# Swapping side chains on a nanobody against a peanut protein

The starting design is a nanobody of 115 residues, modelled against a ubiquitin-like protease family profile domain-containing protein from peanut (Arachis hypogaea), possibly just one domain of it. All structures and binding effects here come from computation, and none has been measured.

Target sequence: MPQGMFLSLCPRYVPHTDIVNTIAWLASLRAHRTKPVRDWFLPSSFADHILQLKPVEAILQTYLGRWMPETNELEHVFVPILEPSHSWYMMVLDVKKGKVLALDICRTDENKTRRERNMRTILVVLGQIFRLDRNLPSFHVISPDPTTWGAIEYPPTVPFRPDRDDDTPIWCLYWLQHDGNFNPALLPKKLNEGKVRMRTATNIVNSETNQNKLEVKVNSEMTWREVLRSVA

Starting nanobody: QVQLVESGGGLVQAGGSLRLSCAASGFASSSQGFAWYRQAPGKEREWVAAISSNSDYKKYADSVKGRFTISRDNAKNTVYLQMNSLKPEDTAVYYCYVNITKAYWGQGTQVTVSA

Folding the sequences together gives this model.
Amino acid sequence: MPQGMFLSLCPRYVPHTDIVNTIAWLASLRAHRTKPVRDWFLPSSFADHILQLKPVEAILQTYLGRWMPETNELEHVFVPILEPSHSWYMMVLDVKKGKVLALDICRTDENKTRRERNMRTILVVLGQIFRLDRNLPSFHVISPDPTTWGAIEYPPTVPFRPDRDDDTPIWCLYWLQHDGNFNPALLPKKLNEGKVRMRTATNIVNSETNQNKLEVKVNSEMTWREVLRSVA
Amino acid sequence: QVQLVESGGGLVQAGGSLRLSCAASGFASSSQGFAWYRQAPGKEREWVAAISSNSDYKKYADSVKGRFTISRDNAKNTVYLQMNSLKPEDTAVYYCYVNITKAYWGQGTQVTVSA
């Protein structure tokens, strides 16, 4: 981890985008090891490439498999979204219930239409992915096209802080660092920012230590840094 | 049936300008984002610019930033690419792109920039 990026976890610094995406990849690695896979955690480049209208085939080639392991038990898809203003929000699909949630502390009347349009654009691509014969049991009850799942829901537990864009990376780090027990009704209205920063730093340091110990044994596997670079 | 029809290509000298149009039909085009791509001979198709359905998001490839402007007129179901300060390396077939139920591409319009 470059020293400047790790420094962005110090108090009062705004965490670097690469920190959020590193945590998304670490969450993906944990989900891969725990079978059956229930959660997909995407990097912000997934949303960014979709909103730039990169070719769908290239998006599928980049993210399918590695970021989206095969599973019959998918429950949640976590999609961090970074706006050019450096404001983060997160779209979460509840695949079992057929619901789309927006975790957005900086939602305003001015940005709601834009952010929902962006989320709907991403949902189109997720629907194309779901239709690639994932055979999820939920699709016997709900459409595999999440654009049809109804209105985007905003959990009341997520606070409303429209002028706190600099806080948004910390909230995304929190939402990505759960132990497979995501429940929107139990999300906190306040964060201990220092604890989130410390947990983030600890998770990054521990992952680098584990990669160093395993490098000789698993030379054919890409490191998480290589994966993040390949999707940049 | 979804159709994207590009027009406005042609031969122009370096430093000149062209305006490309993409006329869309067969879908609710005013609710869709669009992109322009280009493909030079022997090269892969490359992304040039994208615009959201109400024009509140526009983004450009670094190679064209400051010279090209994407815009749209939803009343005419048309997306535009204004290309200024053209260079020989801008020579390519330009394509309009949309993703609805699947990817759709126009037929392309040739832009040739002579030295």

Residues are numbered sequentially along each chain, without an antibody numbering scheme.

The nanobody sits over a target loop containing Leu53 and Pro55. Its Ala35, Tyr37, Tyr97 and Trp105 cover that pair, while its Trp47 and Ala50 meet the target's Gln52. On one flank, CDR2 reaches the target's Asp48, Leu51, Arg114 and Arg117. On the other, CDR3 reaches the target's Val56 and Gln128.

## Gly33Thr

Gly33, in the binder's CDR1, only grazes the target's Leu53. Is Gly33Thr bad news for predicted binding?

Yes, very bad news. The model no longer places the nanobody with confidence, so there are no new contacts to read. Threonine's branched side chain may not fit so close to the target loop, or the binder's backbone may need glycine's freedom here.

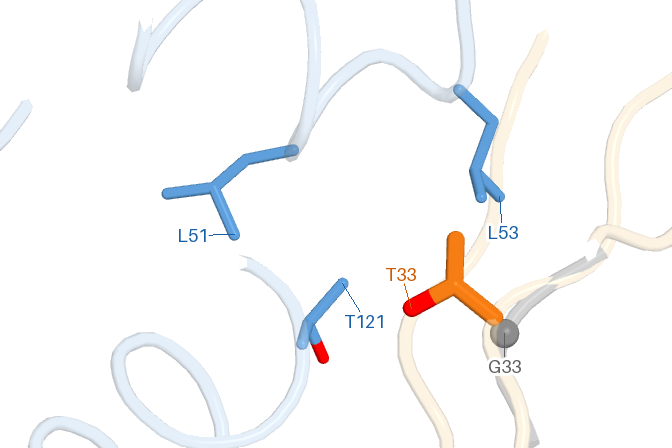
Gly33Thr is laid onto the earlier pose near the target's Leu51, Leu53 and Thr121, with the old side chain gray, the new one orange and target residues blue. Throughout, dashed lines are the polar contacts of just the one model drawn; the discussion ignores those that don't recur across predictions.

## Asp56Gly

The binder's Asp56, in CDR2, rests against the target's Arg114 and forms a salt bridge with Arg117. Can the Asp56Gly variant out-bind the starting design in the model?

No, it falls far short, and no reliable pose emerges. The swap removes a negative charge facing two arginines and probably loosens the loop as well. Either could explain the loss.

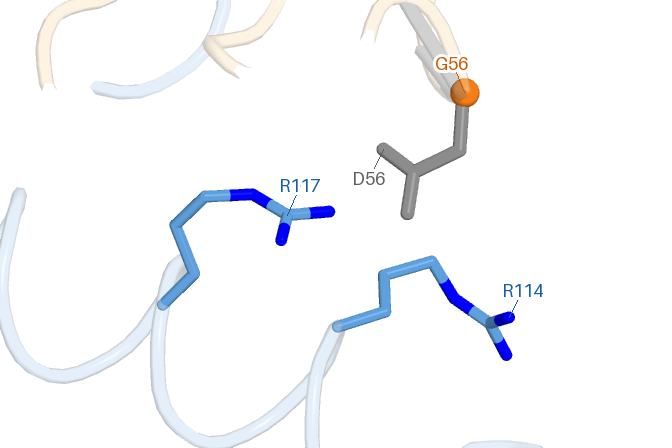
Asp56Gly is overlaid on the earlier pose, with the target's Arg114 and Arg117.

## Ala35Val

Ala35, in the binder's CDR1, presses its methyl group against the target's Leu53. What's the verdict on Ala35Val?

Strongly unfavorable, with much weaker predicted binding and no dependable pose. Valine suits leucine chemically, but its two extra carbons need room. The likely lesson is that alanine already fills the available space.

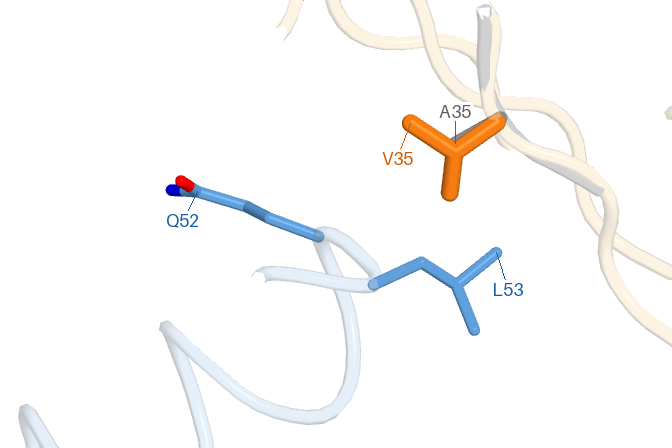
Ala35Val is placed on the earlier pose beside the target's Gln52 and Leu53.

## Ala103Gly

The binder's Ala103, in CDR3, just brushes the target's Glu57. Does Ala103Gly improve the fit at the interface?

Yes, predicted binding improves greatly, and this variant becomes the best design so far. Gly103 has no steady contact with the target, so the contacts don't explain the gain. Losing the methyl group may relieve slight crowding or let CDR3 settle into a more suitable shape.

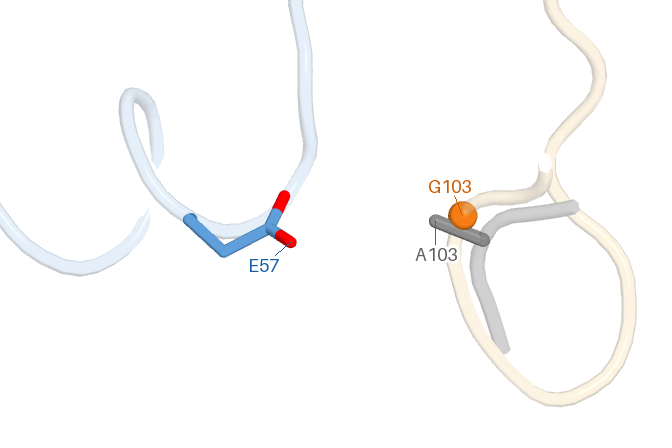
Ala103Gly is shown with the target's Glu57.

## Thr101Tyr

With Gly103 carried forward, the binder's Thr101 in CDR3 hydrogen bonds through its backbone to the target's Gln128. Does Thr101Tyr spell trouble for modelled binding?

Yes, it is predicted to bind less well than the best design so far. Tyr101 keeps the same backbone bond, and its ring finds no new partner. The contacts leave the drop unexplained, though the smaller threonine may support the loop's shape better.

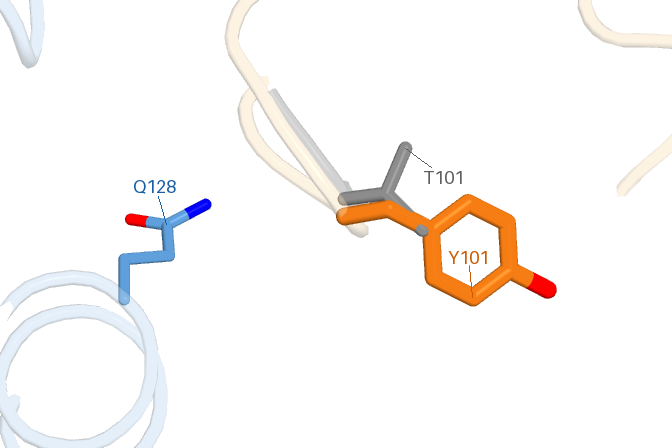
Thr101Tyr is shown with the target's Gln128.

## Ser55Asp

Ser55, in the binder's CDR2, has no lasting contact with the target. Can the Ser55Asp variant beat the best design so far on predicted binding?

No, it trails by a wide margin. Asp55 also finds no steady partner, so any explanation is indirect. A second negative charge beside the binder's Asp56 might disturb the CDR2 turn while earning nothing from the target's arginines.

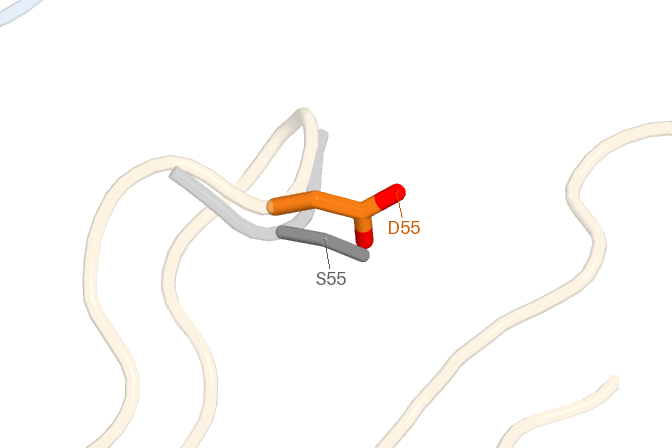
Ser55Asp is shown with no target residue close enough to be drawn.

## Asn54Asp

The binder's Asn54, also in CDR2, hydrogen bonds to the target's Arg117. How does the model judge Asn54Asp?

Favorably: predicted binding improves, and Asp54 joins Gly103 in the best design so far. Asp54 lies against Arg117 and forms a salt bridge with it. The binder's Asp56 gives up its own bridge to that arginine, and its Tyr57 gains contact with the target's Gln52.

Aspartate is nearly the same shape as asparagine, so it adds charge without demanding space. Since the bridge simply changes hands, the benefit may come from a better-placed ion pair and a slight reseating of CDR2.

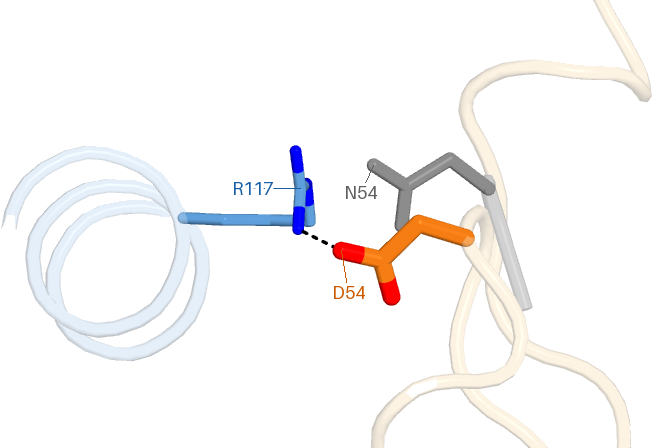
Asn54Asp is shown with the target's Arg117.

## Ser55Asp alongside Asp54

The binder's Ser55 now sits between two aspartates and still makes no steady target contact. Does Ser55Asp make for a better interface in this setting?

No, computed binding again worsens sharply. Asp55 remains unpartnered. The binder's Lys59 recovers the salt bridge to the target's Asp48 seen in the starting design, but its Tyr57 loses contact with Gln52. Both attempts at this swap suggest that aspartate here unsettles the loop, perhaps by repelling neighboring negative charge.

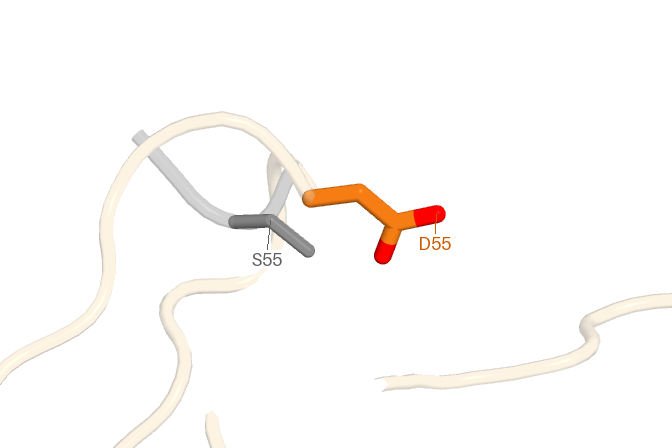
Ser55Asp is shown in the Asp54 design, with no target residue near enough to appear.

## Tyr97Arg

The binder's Tyr97, at the base of CDR3, lies against the target's Leu53 and Pro55. Is Tyr97Arg bad news for binding in the model?

Yes, it is a severe setback, and the pose becomes uncertain. An aromatic ring offers a broad, flat surface to leucine and proline. Arginine probably gives up that fit while pushing a charge into a nonpolar patch.

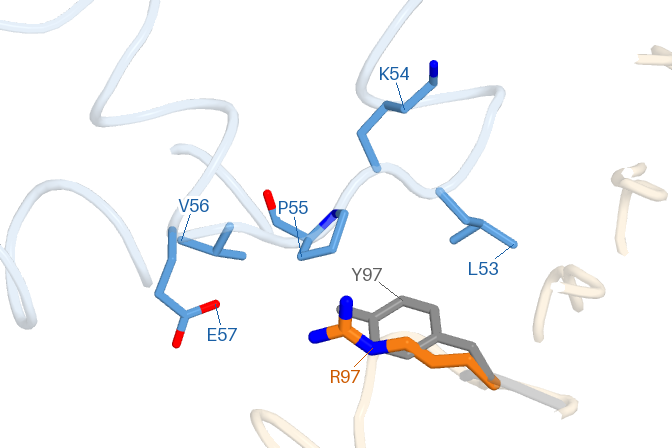
Tyr97Arg is superimposed on the earlier pose, with the target's Leu53, Lys54, Pro55, Val56 and Glu57.

## Ser52Phe

Ser52, in the binder's CDR2, makes no consistent contact with the target. Can the Ser52Phe variant be expected to out-bind the best design so far?

No, its predicted binding is far weaker, and the model cannot settle on a pose. A residue without contacts does not necessarily have room to grow. The large ring may collide with the target around Leu51 or with the binder's own loop.

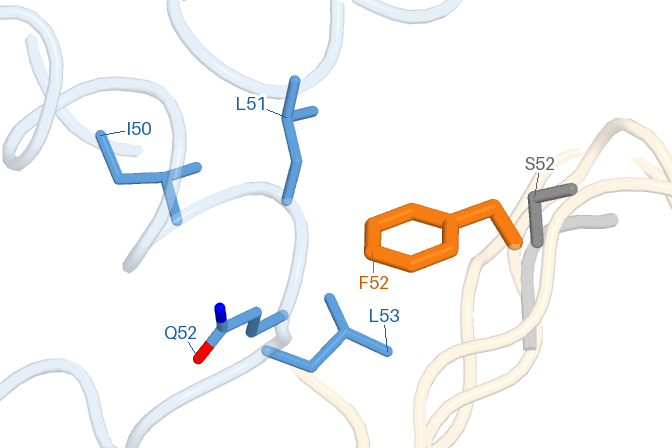
Ser52Phe is shown with the target's Ile50, Leu51, Gln52 and Leu53.

## Lys102Tyr

The binder's Lys102, in CDR3, makes only glancing contact with the target's Gln128. What's the verdict on Lys102Tyr?

Unfavorable, with a large drop in predicted binding. Tyr102 touches Gln128 just as lightly, so the contacts offer no explanation. Lysine's charge or flexibility may suit this edge of the interface in a way that a ring does not.

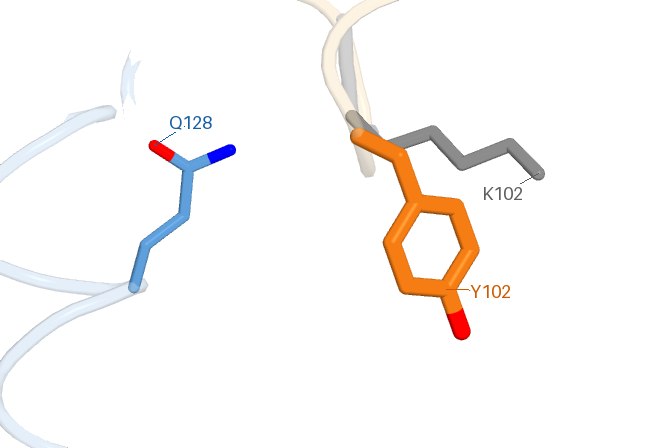
Lys102Tyr is shown with the target's Gln128.

## Asp54Ser

In the best design so far, the binder's Asp54 leans on the target's Arg117 and holds it in a salt bridge. Does Asp54Ser make the two surfaces a better match?

No, modelled binding gets much worse. Ser54 hydrogen bonds to Arg117, the binder's Asp56 takes back the salt bridge, and its Tyr57 loses contact with the target's Gln52. This closely resembles the arrangement with Asn54. Both neutral residues do worse than aspartate, which suggests that the charge at this position is what counts.

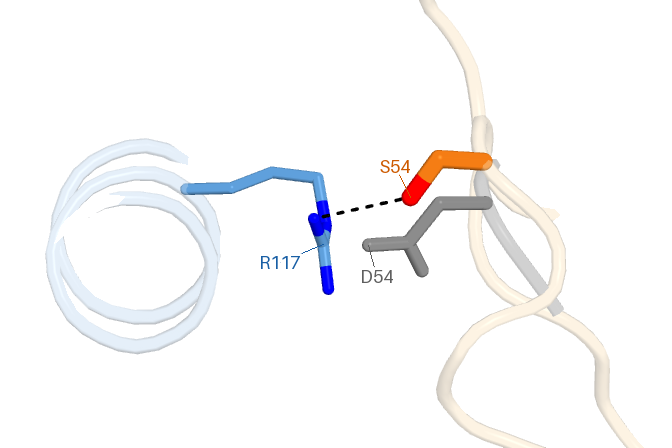
Asp54Ser is shown with the target's Arg117.

## Lys102Thr

The binder's Lys102 is still in place, skimming the target's Gln128. Does Lys102Thr hurt predicted binding?

Yes, badly. Thr102 keeps the same faint contact, which again explains little. Since a small side chain and a large one both lose, bulk alone is an unlikely cause. Both lack lysine's positive charge and long, flexible chain.

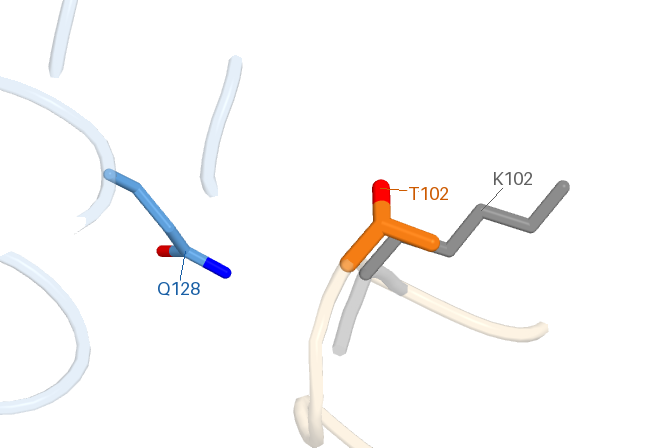
Lys102Thr is shown with the target's Gln128.

## Phe34Trp

Phe34, in the binder's CDR1, makes only marginal contact with the target's Leu53. Can the Phe34Trp variant outdo the best design so far in the model?

No, predicted binding falls well short. Trp34 touches Leu53 no more than phenylalanine does. This position usually points into a nanobody's core, so the larger ring may shift its neighbors Gly33 and Ala35, both of which appear short of space.

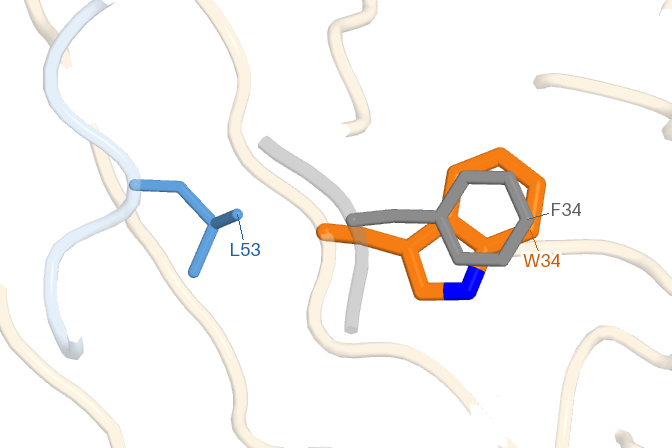
Phe34Trp is shown with the target's Leu53.

## The best design overall

The best design carries Asn54Asp+Ala103Gly. It is predicted to bind far better than the starting design, and the model is confident in its interface.

Final nanobody: QVQLVESGGGLVQAGGSLRLSCAASGFASSSQGFAWYRQAPGKEREWVAAISSDSDYKKYADSVKGRFTISRDNAKNTVYLQMNSLKPEDTAVYYCYVNITKGYWGQGTQVTVSA

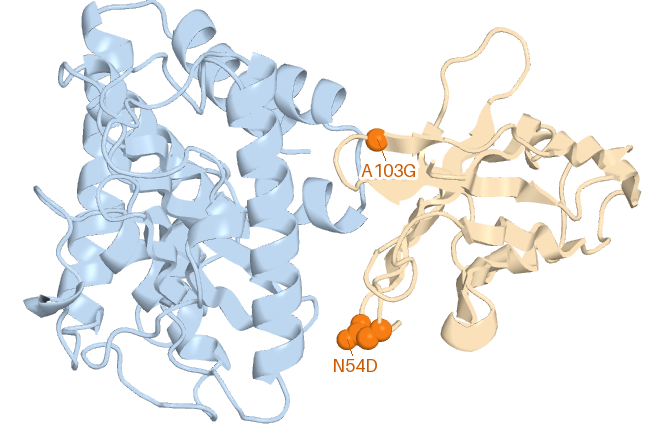
The whole final complex is shown with the target pale blue, the binder pale orange and the side chains that differ from the start as orange spheres.

## What this target wants from a binder

The predictions favor a close, nonpolar fit around the target's Leu53 and Pro55. The binder supplies it with a small Ala35 and the rings of Tyr37, Tyr97 and Trp105, with Tyr37 also hydrogen bonding to the Leu53 backbone. Its Trp47, Ala50, Tyr57 and Lys59 surround the target's Gln52. Of these binder positions, only 35 and 97 are tested by swaps.

At the target's Arg117, the predictions favor aspartate at binder position 54 over a neutral hydrogen bonder. The binder's Asp56 also seems worth keeping, though its one test comes before Asp54 takes over the bridge. At the target's Gln128, binder residues 99 to 101 provide hydrogen bonds, two of them through the backbone. Along that CDR3 loop, the model prefers Thr101, Lys102 and Gly103.

The swaps to avoid, on these predictions, add bulk at binder positions 33, 34, 35, 52 or 101, put arginine in place of Tyr97, introduce aspartate at 55, or trade Lys102 for tyrosine or threonine. Several of these residues hardly touch the target, so a lack of contacts does not make a position free to change.